# Designing a minibinder against an archaeal AbrB family regulator

The target is an AbrB family transcriptional regulator from Archaea.

Target sequence: MRISEIARIDSRGRILIPSSVRSTLGLREEAYVMLIADLESREIRLIPFADPEAQLYELRILMNDIPGALAKAATKLAEIGVDLLSTQSRTIYRGRLAEWYAVVDLSKCKVKAEALEAKLTGEGVARKVEVKKLTP

Starting binder sequence: QDYVYVLQVIAKKRPGGKITVFLTVRNADTGEPRFSAEADFPKDSTLDELDEALDRLLAKAPRVDAPSMRASARALVANFLENR

The two are predicted to dock like this:
């Protein structure tokens, strides 16, 4: 089933998703969507990014840039109930340190957001962890 | 020392349980996208199957030549499969 509506982009580049569409898709206030622009077809898709009950945070993780470091970190995060929704990685110092950014959902996490750094550094997974609530 | 490009990876469970993986390579300074790929996988896909598919998709991407960038794609997918 498809719903179609005509909407107008305003002077600040905003578009109102009609309330009927938001209600049907379960998109609440402050919900996040992934916006995908296909430049060839000139279309935009909006996909719900996370569960409505998600507790979204950004993690900045500094670790040794050694084989398997990211896999170990990802496995440990899964074990404590941290869902990785998006990741970006860069190398700060080639072969020495790596910086890993992730958007995560902590809604099923066994530890509070405030305790994540101590948990991950104490278990030798990371050298440093910054935890920041994702805000629009 | 930063690389010129950033690899962004997103994995999402779709209706019916299929897995969609989105890959975007962007210029680190400008944010300009240089490559993107999207692939669907059955809900019962294994890590080895997803790894092989990721290697094929990333082989098409320009300037994805840092081991940490490829490792980040595998790490996200591994985490996603652990939590499905």
């Amino acid at each position: 089933m498809r719903i179609s509506e005509i909407a107008r982009i305003d002077s600040r580049g905003r578009i109102l998703i009609p309330s009927s569409v938001r209600s049907t898709l379960g998109l609440r206030e402050e919900a996040y969507v992934m916006l995908i622009a296909d430049l060839e077809s000139r279309e935009i898709r909006l996909i719900p990014f996370a569960d409505p009950e998600a507790q979204l945070y950004e993690l900045r993780i500094l670790m040794n840039d050694i084989p398997g470091a990211l896999a170990k970190a990802a496995t440990k995060l899964a074990e404590i109930g941290v869902d990785l929704l998006s990741t970006q990685s860069r190398t700060i110092y080639r072969g020495r340190l790596a910086e890993w950014y992730a958007v995560v959902d902590l809604s099923k996490c066994k530890v509070k957001a405030e305790a994540l750094e101590a948990k991950l550094t104490g278990e030798g997974v990371a050298r440093k962890v910054e935890v920041k609530k994702l805000t629009p | 020392q930063d690389y010129v490009y950033v690899l962004q990876v997103i994995a999402k469970k779709r209706p019916g349980g299929k897995i969609t993986v989105f890959l975007t390579v962007r210029n680190a300074d400008t944010g300009e996208p240089r490559f993107s790929a999207e692939a669907d996988f059955p809900k019962d896909s294994t890590l080895d199957e997803l790894d092989e598919a990721l290697d094929r998709l990333l082989a098409k991407a320009p300037r994805v030549d840092a081991p940490s960038m490829r490792a980040s794609a595998r790490a996200l997918v591994a985490n996603f499969l652990e939590n499905r």

All structures here are computed, and each edit's effect is inferred from how a model rates the interface, not measured.

## The binder's helices and first strand

Trial 1 changes binder leucine 58 to arginine and proline 67 to glutamate. The pair is predicted to diminish binding and is dropped. Position 58 lies in the first helix and position 67 in the second, and neither holds a lasting contact with the target before or after. Binder Ala11 gains a backbone hydrogen bond with target Leu85, but the contacts offer no clear reason for the loss.

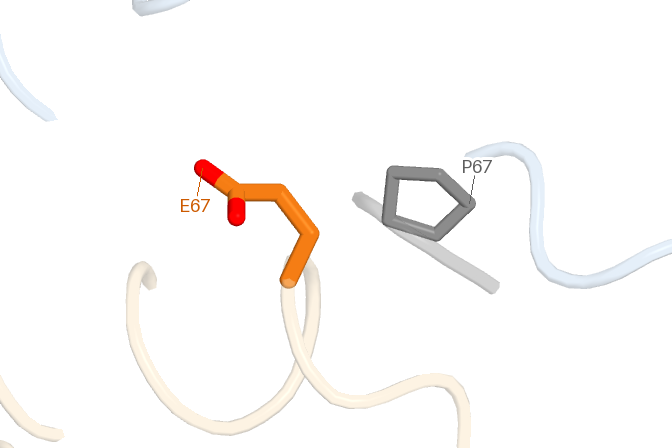
Proline 67 to glutamate, with the old binder laid onto the new pose, the old side chain gray and the new one orange; target residues, blue in the close-ups, are too distant to be drawn here. Dashes in these pictures mark polar contacts in a single prediction; the text goes by what most predictions agree on, which may be fewer bonds.

Trial 2 makes the edit of proline 67 to glutamate alone, which is predicted to be neutral. Binder Glu67 again finds no stable partner, and the starting sequence remains the best design so far. The earlier loss therefore probably involves binder Arg58, alone or in combination. A charge in place of a leucine might disturb the binder's own packing.

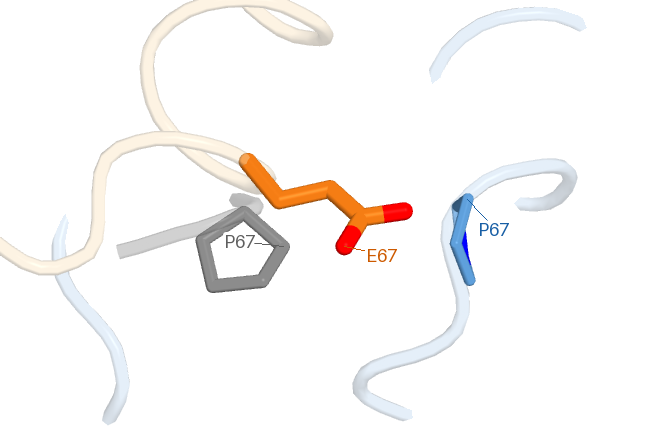
Binder proline 67 to glutamate, beside the target's own Pro67.

Trial 3 combines isoleucine 10 to threonine, in the first strand, with serine 68 to isoleucine, in the second helix. The result is expected to be a stronger binder, and both edits are carried forward. Binder Ser68 only grazes the target, whereas Ile68 rests against target Met63, Leu70 and Ala98, a nonpolar patch suited to a branched hydrocarbon. Binder Thr10 stays against target Met34 and Ser86, gives up Phe49, and adds a hydrogen bond to Ser86. This trial alone cannot divide the credit.

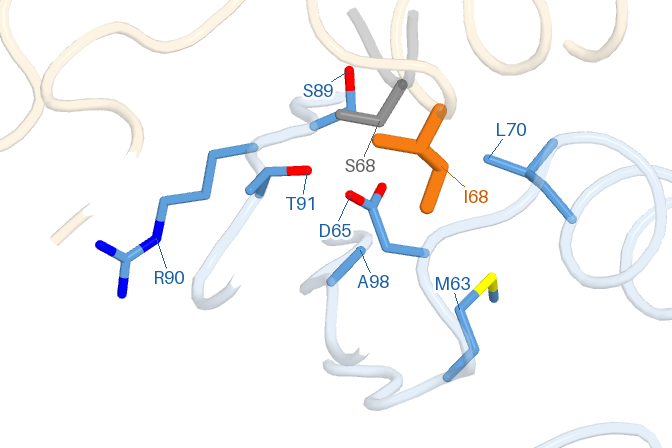
Serine 68 to isoleucine, among target residues including Met63, Leu70 and Ala98.

In trial 4, methionine 69 to histidine is predicted to boost binding, and it joins the best design so far. Binder Met69 makes only glancing contact with target Ser89 and Arg90. His69 both packs against Ser89 and hydrogen-bonds to it. A compact ring with polar nitrogens plausibly suits this serine better than a flexible, nonpolar chain, tying the second helix to the same target strand that the binder's first strand pairs with.

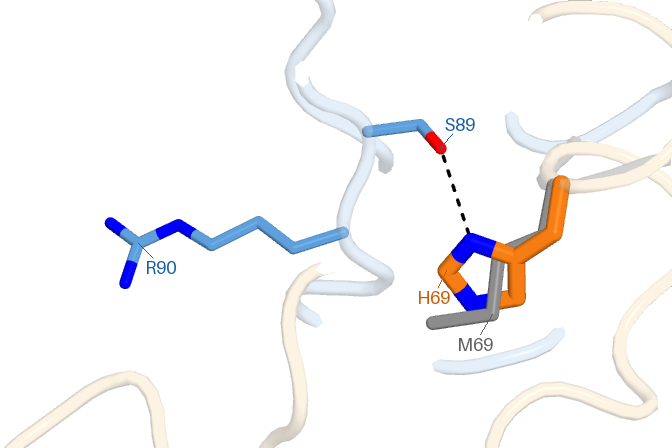
Methionine 69 to histidine, with target Ser89 and Arg90.

Trial 5, valine 6 to isoleucine, leaves predicted binding about the same and is not kept. Either side chain reaches from the binder's first strand to lie against target Gln88 and Arg90. Both are branched residues that favor strands, and the extra carbon appears to add little against these long polar neighbors.

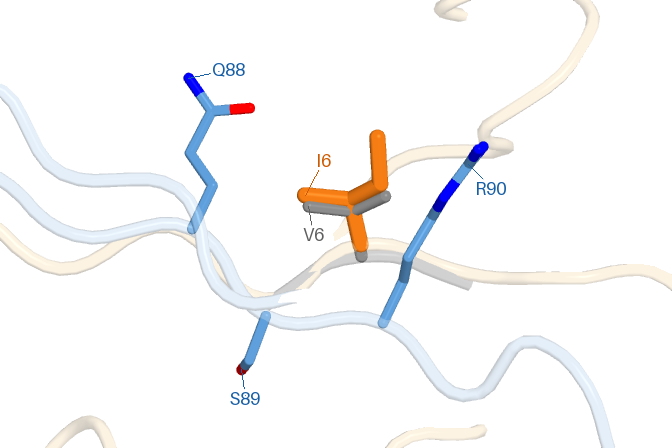
Valine 6 to isoleucine, with target Gln88, Ser89 and Arg90.

## The face of the second helix

Trial 6 changes binder alanine 71 to tryptophan. It underperforms badly in silico and is discarded. The alanine sits against target Pro67 and Leu70, while the tryptophan keeps only Leu70. Along the same helix, binder Ile68 loses target Leu70 and binder Leu76 loses target Leu85. The likely explanation is that the helix passes close to the target here, leaving room for a methyl group, and a bulky ring unseats its neighbors.

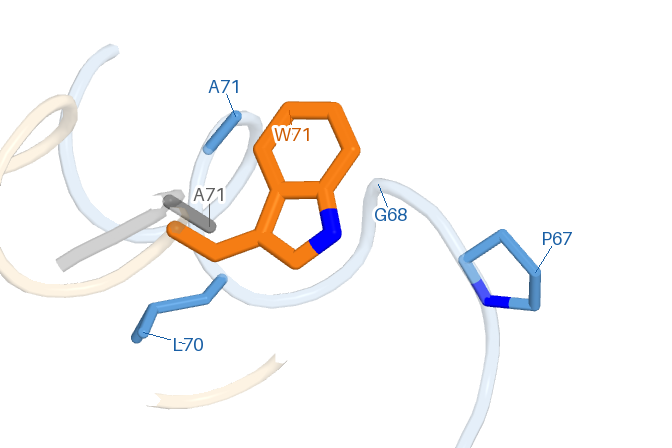
Binder alanine 71 to tryptophan, with target Pro67, Gly68, Leu70 and Ala71.

Trial 7 pairs leucine 7 to phenylalanine with leucine 76 to glutamine. This design is expected to be a much weaker binder, so both leucines stay. Binder position 7 keeps its backbone hydrogen bond with target Ser89. Binder Leu76 lies against target Leu84, Leu85 and Thr87; Gln76 stays in that area and forms hydrogen bonds to Thr87 and the Leu85 backbone. Those bonds may not repay the cost of taking an amide out of water, although binder Phe7 could also be responsible.

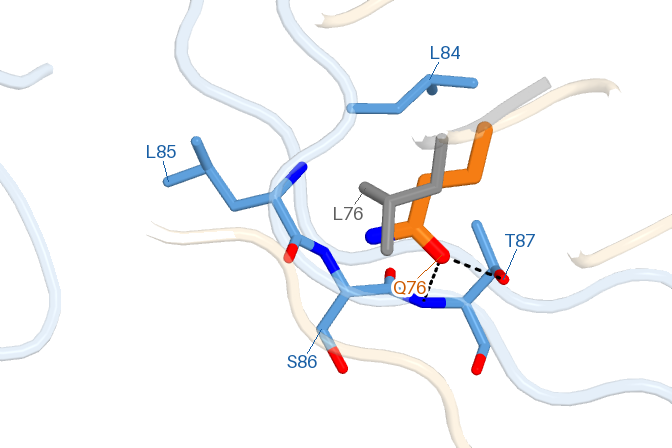
Leucine 76 to glutamine, along target Leu84, Leu85, Ser86 and Thr87.

## The first strand near target Met34 and Ile47

Trial 8 reverses an earlier edit, changing threonine 10 to isoleucine. The predicted effect is neutral, and Thr10 is retained. Binder Ile10 still touches target Met34 and Ser86 but cannot make the side-chain hydrogen bond to Ser86. That bond thus seems dispensable, which points to binder Ile68 as the likelier source of the gain in trial 3.

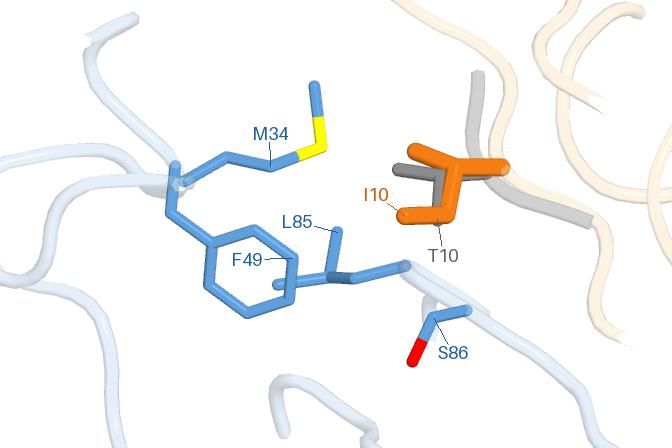
Threonine 10 to isoleucine, with target Met34, Phe49, Leu85 and Ser86.

With lysine 12 to alanine, trial 9 performs about as well in silico as the best design so far, which keeps its lysine. Binder Lys12 lies along target Ile47 and hydrogen-bonds to the backbone of Pro48, while Ala12 hardly reaches the target. Binder Arg14 now meets target Ile47, and binder Thr10 meets target Phe49, so neighbors may be making up the difference.

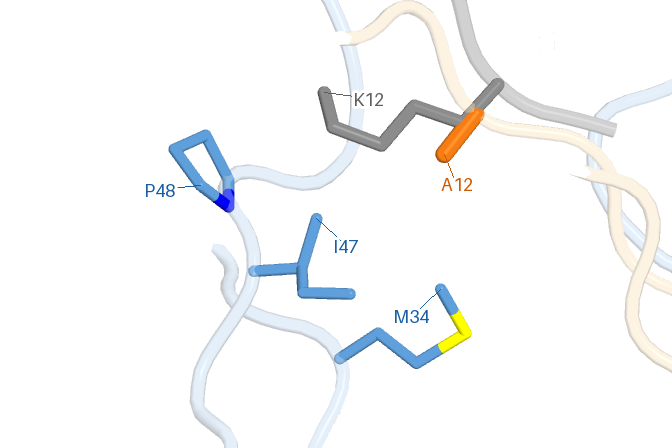
Lysine 12 to alanine, with target Met34, Ile47 and Pro48.

## The second helix and the loop before it

Trial 10 changes alanine 66 to tyrosine. The edit is predicted to be neutral and is not adopted. In this binder loop, Ala66 touches target Arg94. Tyr66 keeps that contact, adds a hydrogen bond to it and reaches target Thr91, but the salt bridge from binder Asp65 to Arg94 disappears. One way of holding the arginine seems to be traded for another.

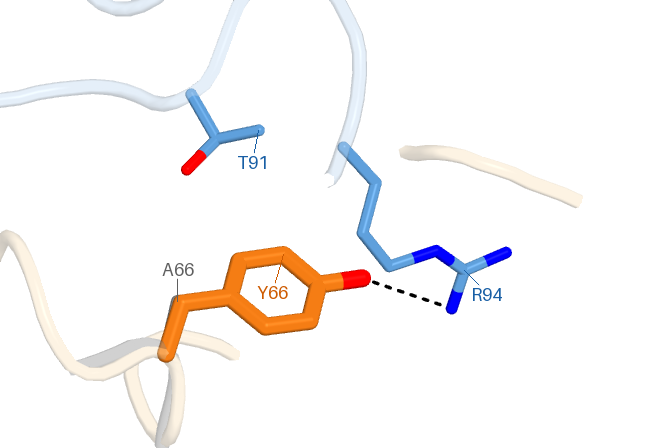
Alanine 66 to tyrosine, with target Thr91 and Arg94.

Trial 11 makes two adjacent edits, alanine 75 to leucine and leucine 76 to valine. Together they are predicted to be strongly deleterious, and neither is kept. Binder position 75 extends its reach from target Trp100 to Leu70, Ala74 and Leu84 as well, while the shorter Val76 retains only Thr87. Binder Ile68 and Ala71 both come away from target Leu70. Extra bulk at 75 may lift the helix, or the valine may leave a gap; the trial does not separate these possibilities.

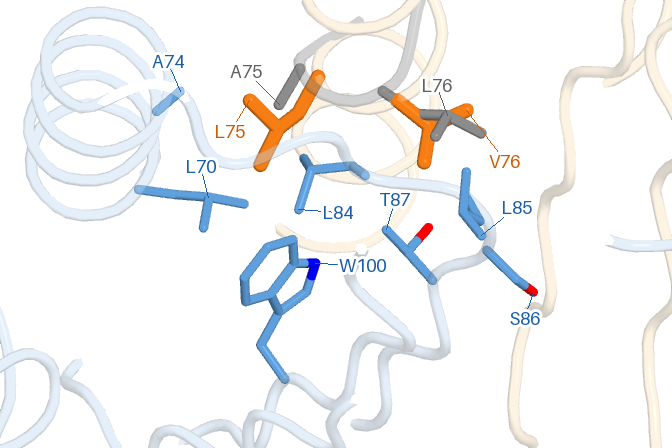
Alanine 75 to leucine and leucine 76 to valine, with target residues including Leu70, Leu84, Thr87 and Trp100.

## Along the paired strands

In trial 12, tyrosine 5 to serine is predicted to be beneficial and becomes part of the best design so far. Both residues, early in the binder's first strand, only skim target Ser89 and Arg90. The new contact is elsewhere, between binder Ile68 and target Ser89. Removing the ring may let strand and helix settle more closely, but the contacts at position 5 do not explain the gain.

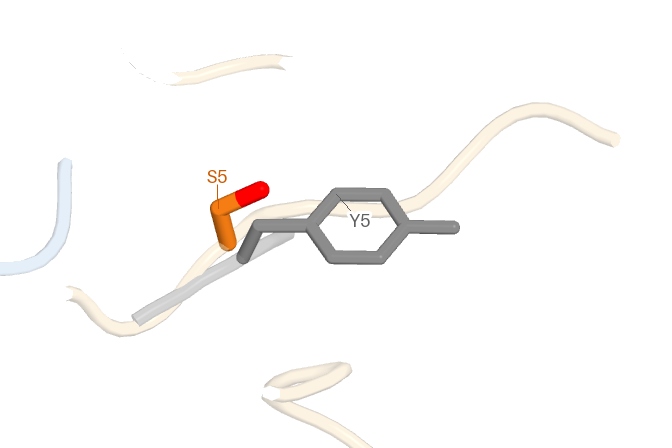
Tyrosine 5 to serine, with no target residue near enough to be drawn.

Trial 13 changes alanine 11 to leucine, giving what is expected to be a weaker binder. The edit is set aside. Binder Ala11 scarcely meets target Leu85, whereas Leu11 forms a backbone hydrogen bond with it. Farther away, binder Asp65 and Ala66 both lose hold of target Arg94. The larger side chain may alter how the binder sits, tightening one spot at the expense of another.

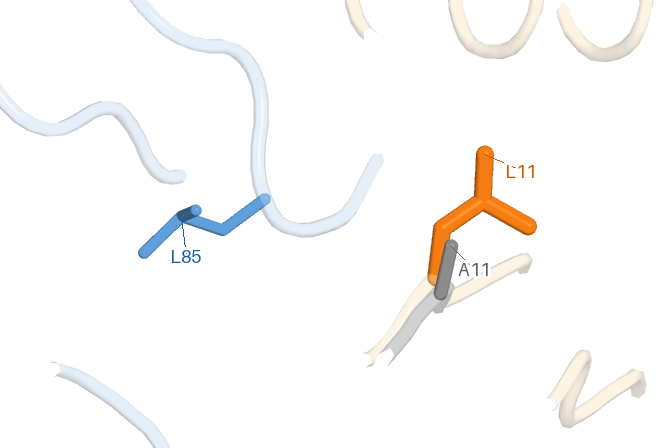
Alanine 11 to leucine, beside target Leu85.

Trial 14 combines valine 9 to arginine with proline 67 to glycine. The pair is predicted to diminish binding sharply and is discarded. The backbone of binder Val9 pairs with target Thr87, but Arg9 pairs with Leu85 in a shifted pose. Likewise, binder Ser5 replaces Leu7 as the partner of target Ser89, so the strand has slipped by two residues. Binder Gly67 makes no lasting contact. Replacing a strand-favoring valine with a long charged chain is a plausible cause, though a contribution from the flexible glycine cannot be excluded.

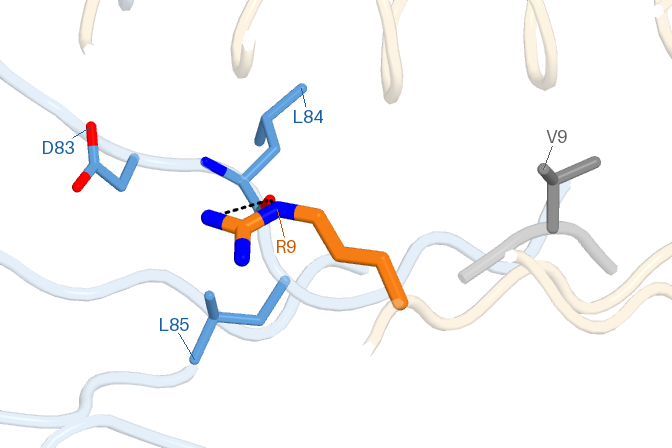
Valine 9 to arginine, with the old binder laid onto the new pose and target Asp83, Leu84 and Leu85 shown.

Trial 15 joins alanine 11 to leucine with serine 36 to alanine. It underperforms in silico, leaving the best design so far unchanged. Binder position 36, in the third strand, has no consistent target contact in either form. Binder Leu11 again bonds to the backbone of target Leu85, and the binder loop again releases target Arg94. The resemblance to trial 13 suggests that Ala36 does not offset the leucine's cost.

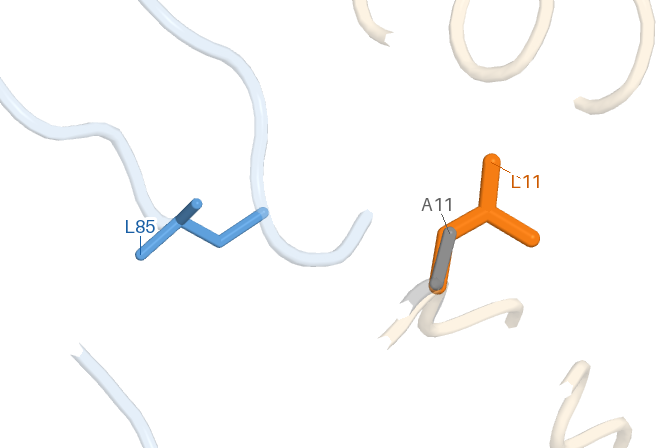
Alanine 11 to leucine as modelled in trial 15, with target Leu85.

Alanine 11 to valine, in trial 16, is also predicted to be deleterious and is not kept. The same backbone bond to target Leu85 appears, and binder Ala66 loses its contact with target Arg94. Valine normally suits a strand, so its shared outcome with leucine suggests that size is the difficulty here.

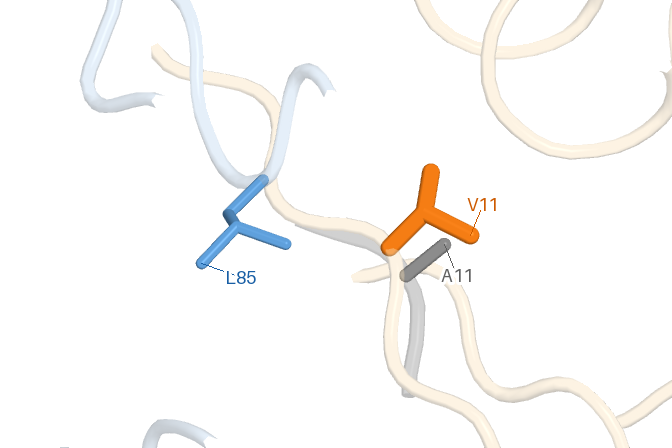
Alanine 11 to valine, beside target Leu85.

Trial 17 tests alanine 11 to leucine with lysine 12 to isoleucine. This variant is expected to be a weaker binder, and both edits are dropped. Binder Ile12 exchanges the lysine's contacts with target Pro48 for nonpolar packing against Met34 and Phe49, while keeping Ile47. Binder Leu11 bonds to the target Leu85 backbone, and binder Tyr3 and Ser5 gain hydrogen bonds to target Thr91. Yet the loop contacts with target Arg94 are lost again, and the additions apparently do not compensate for enlarging position 11.

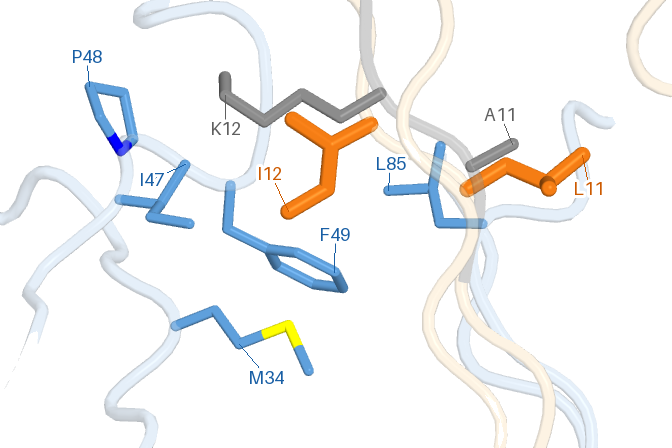
Lysine 12 to isoleucine and alanine 11 to leucine, with target Met34, Ile47, Pro48, Phe49 and Leu85.

Trial 18 changes serine 5 to aspartate and leucine 7 to glutamine. It underperforms by a wide margin in silico and is not carried forward. Locally little changes: binder Asp5 remains at the fringe of target Ser89 and Arg90, and binder Gln7 keeps the backbone bond with Ser89. Elsewhere, binder Ala75 loses target Trp100 and binder Ala66 loses target Arg94. Leu7 may help support the binder's helix, which would also fit trial 7, but it is never edited alone.

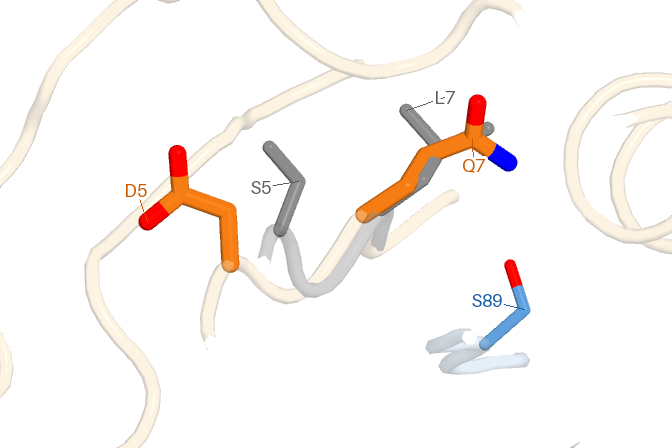
Leucine 7 to glutamine and serine 5 to aspartate, with target Ser89.

## The patch around target Leu70

Trial 19 changes isoleucine 68 to phenylalanine. Predicted binding is essentially unchanged, so the isoleucine stays. Binder Ile68 contacts target Leu70, Ser89 and Ala98, and the phenylalanine ring also reaches Met63, Asp65, Glu99 and Trp100. The patch appears to accept either nonpolar shape, with no further reward for wider coverage.

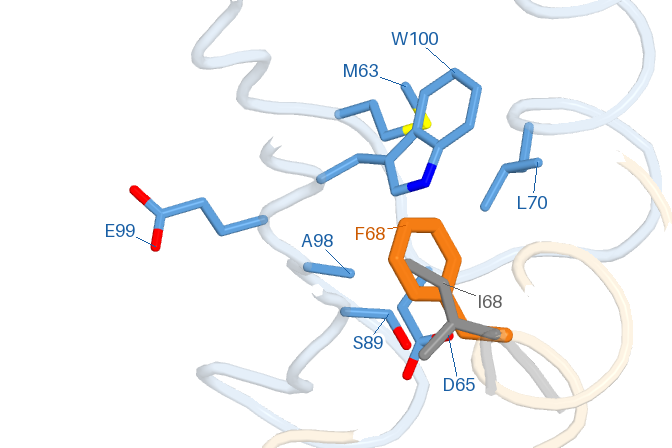
Isoleucine 68 to phenylalanine, among target residues including Met63, Leu70, Ala98 and Trp100.

## The interface as a whole

The best design overall comes from trial 12 and is expected to be a far stronger binder than the start, with a confidently predicted interface. It carries tyrosine 5 to serine, isoleucine 10 to threonine, serine 68 to isoleucine and methionine 69 to histidine.

Final binder sequence: QDYVSVLQVTAKKRPGGKITVFLTVRNADTGEPRFSAEADFPKDSTLDELDEALDRLLAKAPRVDAPIHRASARALVANFLENR

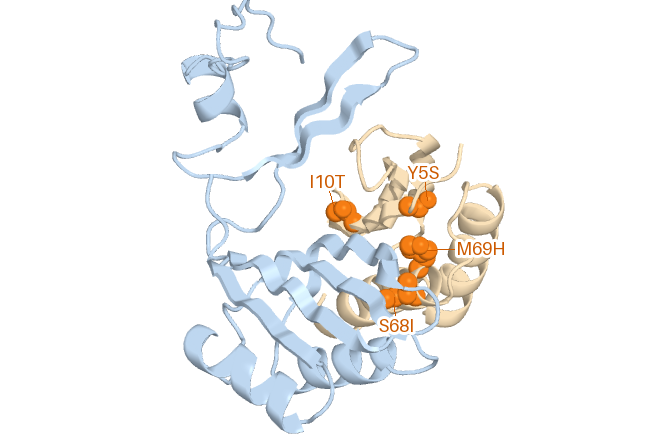
The whole final complex, with the target pale blue, the binder pale orange and the side chains that differ from the start as orange spheres.

The predictions favor a binder that pairs a strand with the target and lays a helix closely beside it. In the strand, the backbones of binder Leu7 and Val9 bond with target Ser89 and Thr87. Both are best left aliphatic, though the evidence comes from paired edits. Small residues are preferred at positions 5 and 11, namely serine and alanine. There is more freedom at 6 (valine or isoleucine), 10 (threonine or isoleucine) and 12 (lysine or alanine).

In the helix, the predictions favor a sizable nonpolar residue at 68 for the patch around target Leu70, and histidine at 69 to hydrogen-bond with target Ser89. They favor alanine at 71 and, less certainly, alanine at 75 with leucine at 76. Other contacts are present in both the starting and final models but go untested: binder Phe22 against target Met34 and Ile36, binder Glu38 with target Arg45, and binder Asn79 with the backbone of target Val82 and Leu84.

The predictions disfavor bulk at binder positions 11 and 71, and probably a charge at 9 or 58 or a polar residue at 7 or 76. Extra contacts at an edited residue are a poor guide on their own, since several designs gain them while losing the strand register, the seating of the helix or the loop's hold on target Arg94.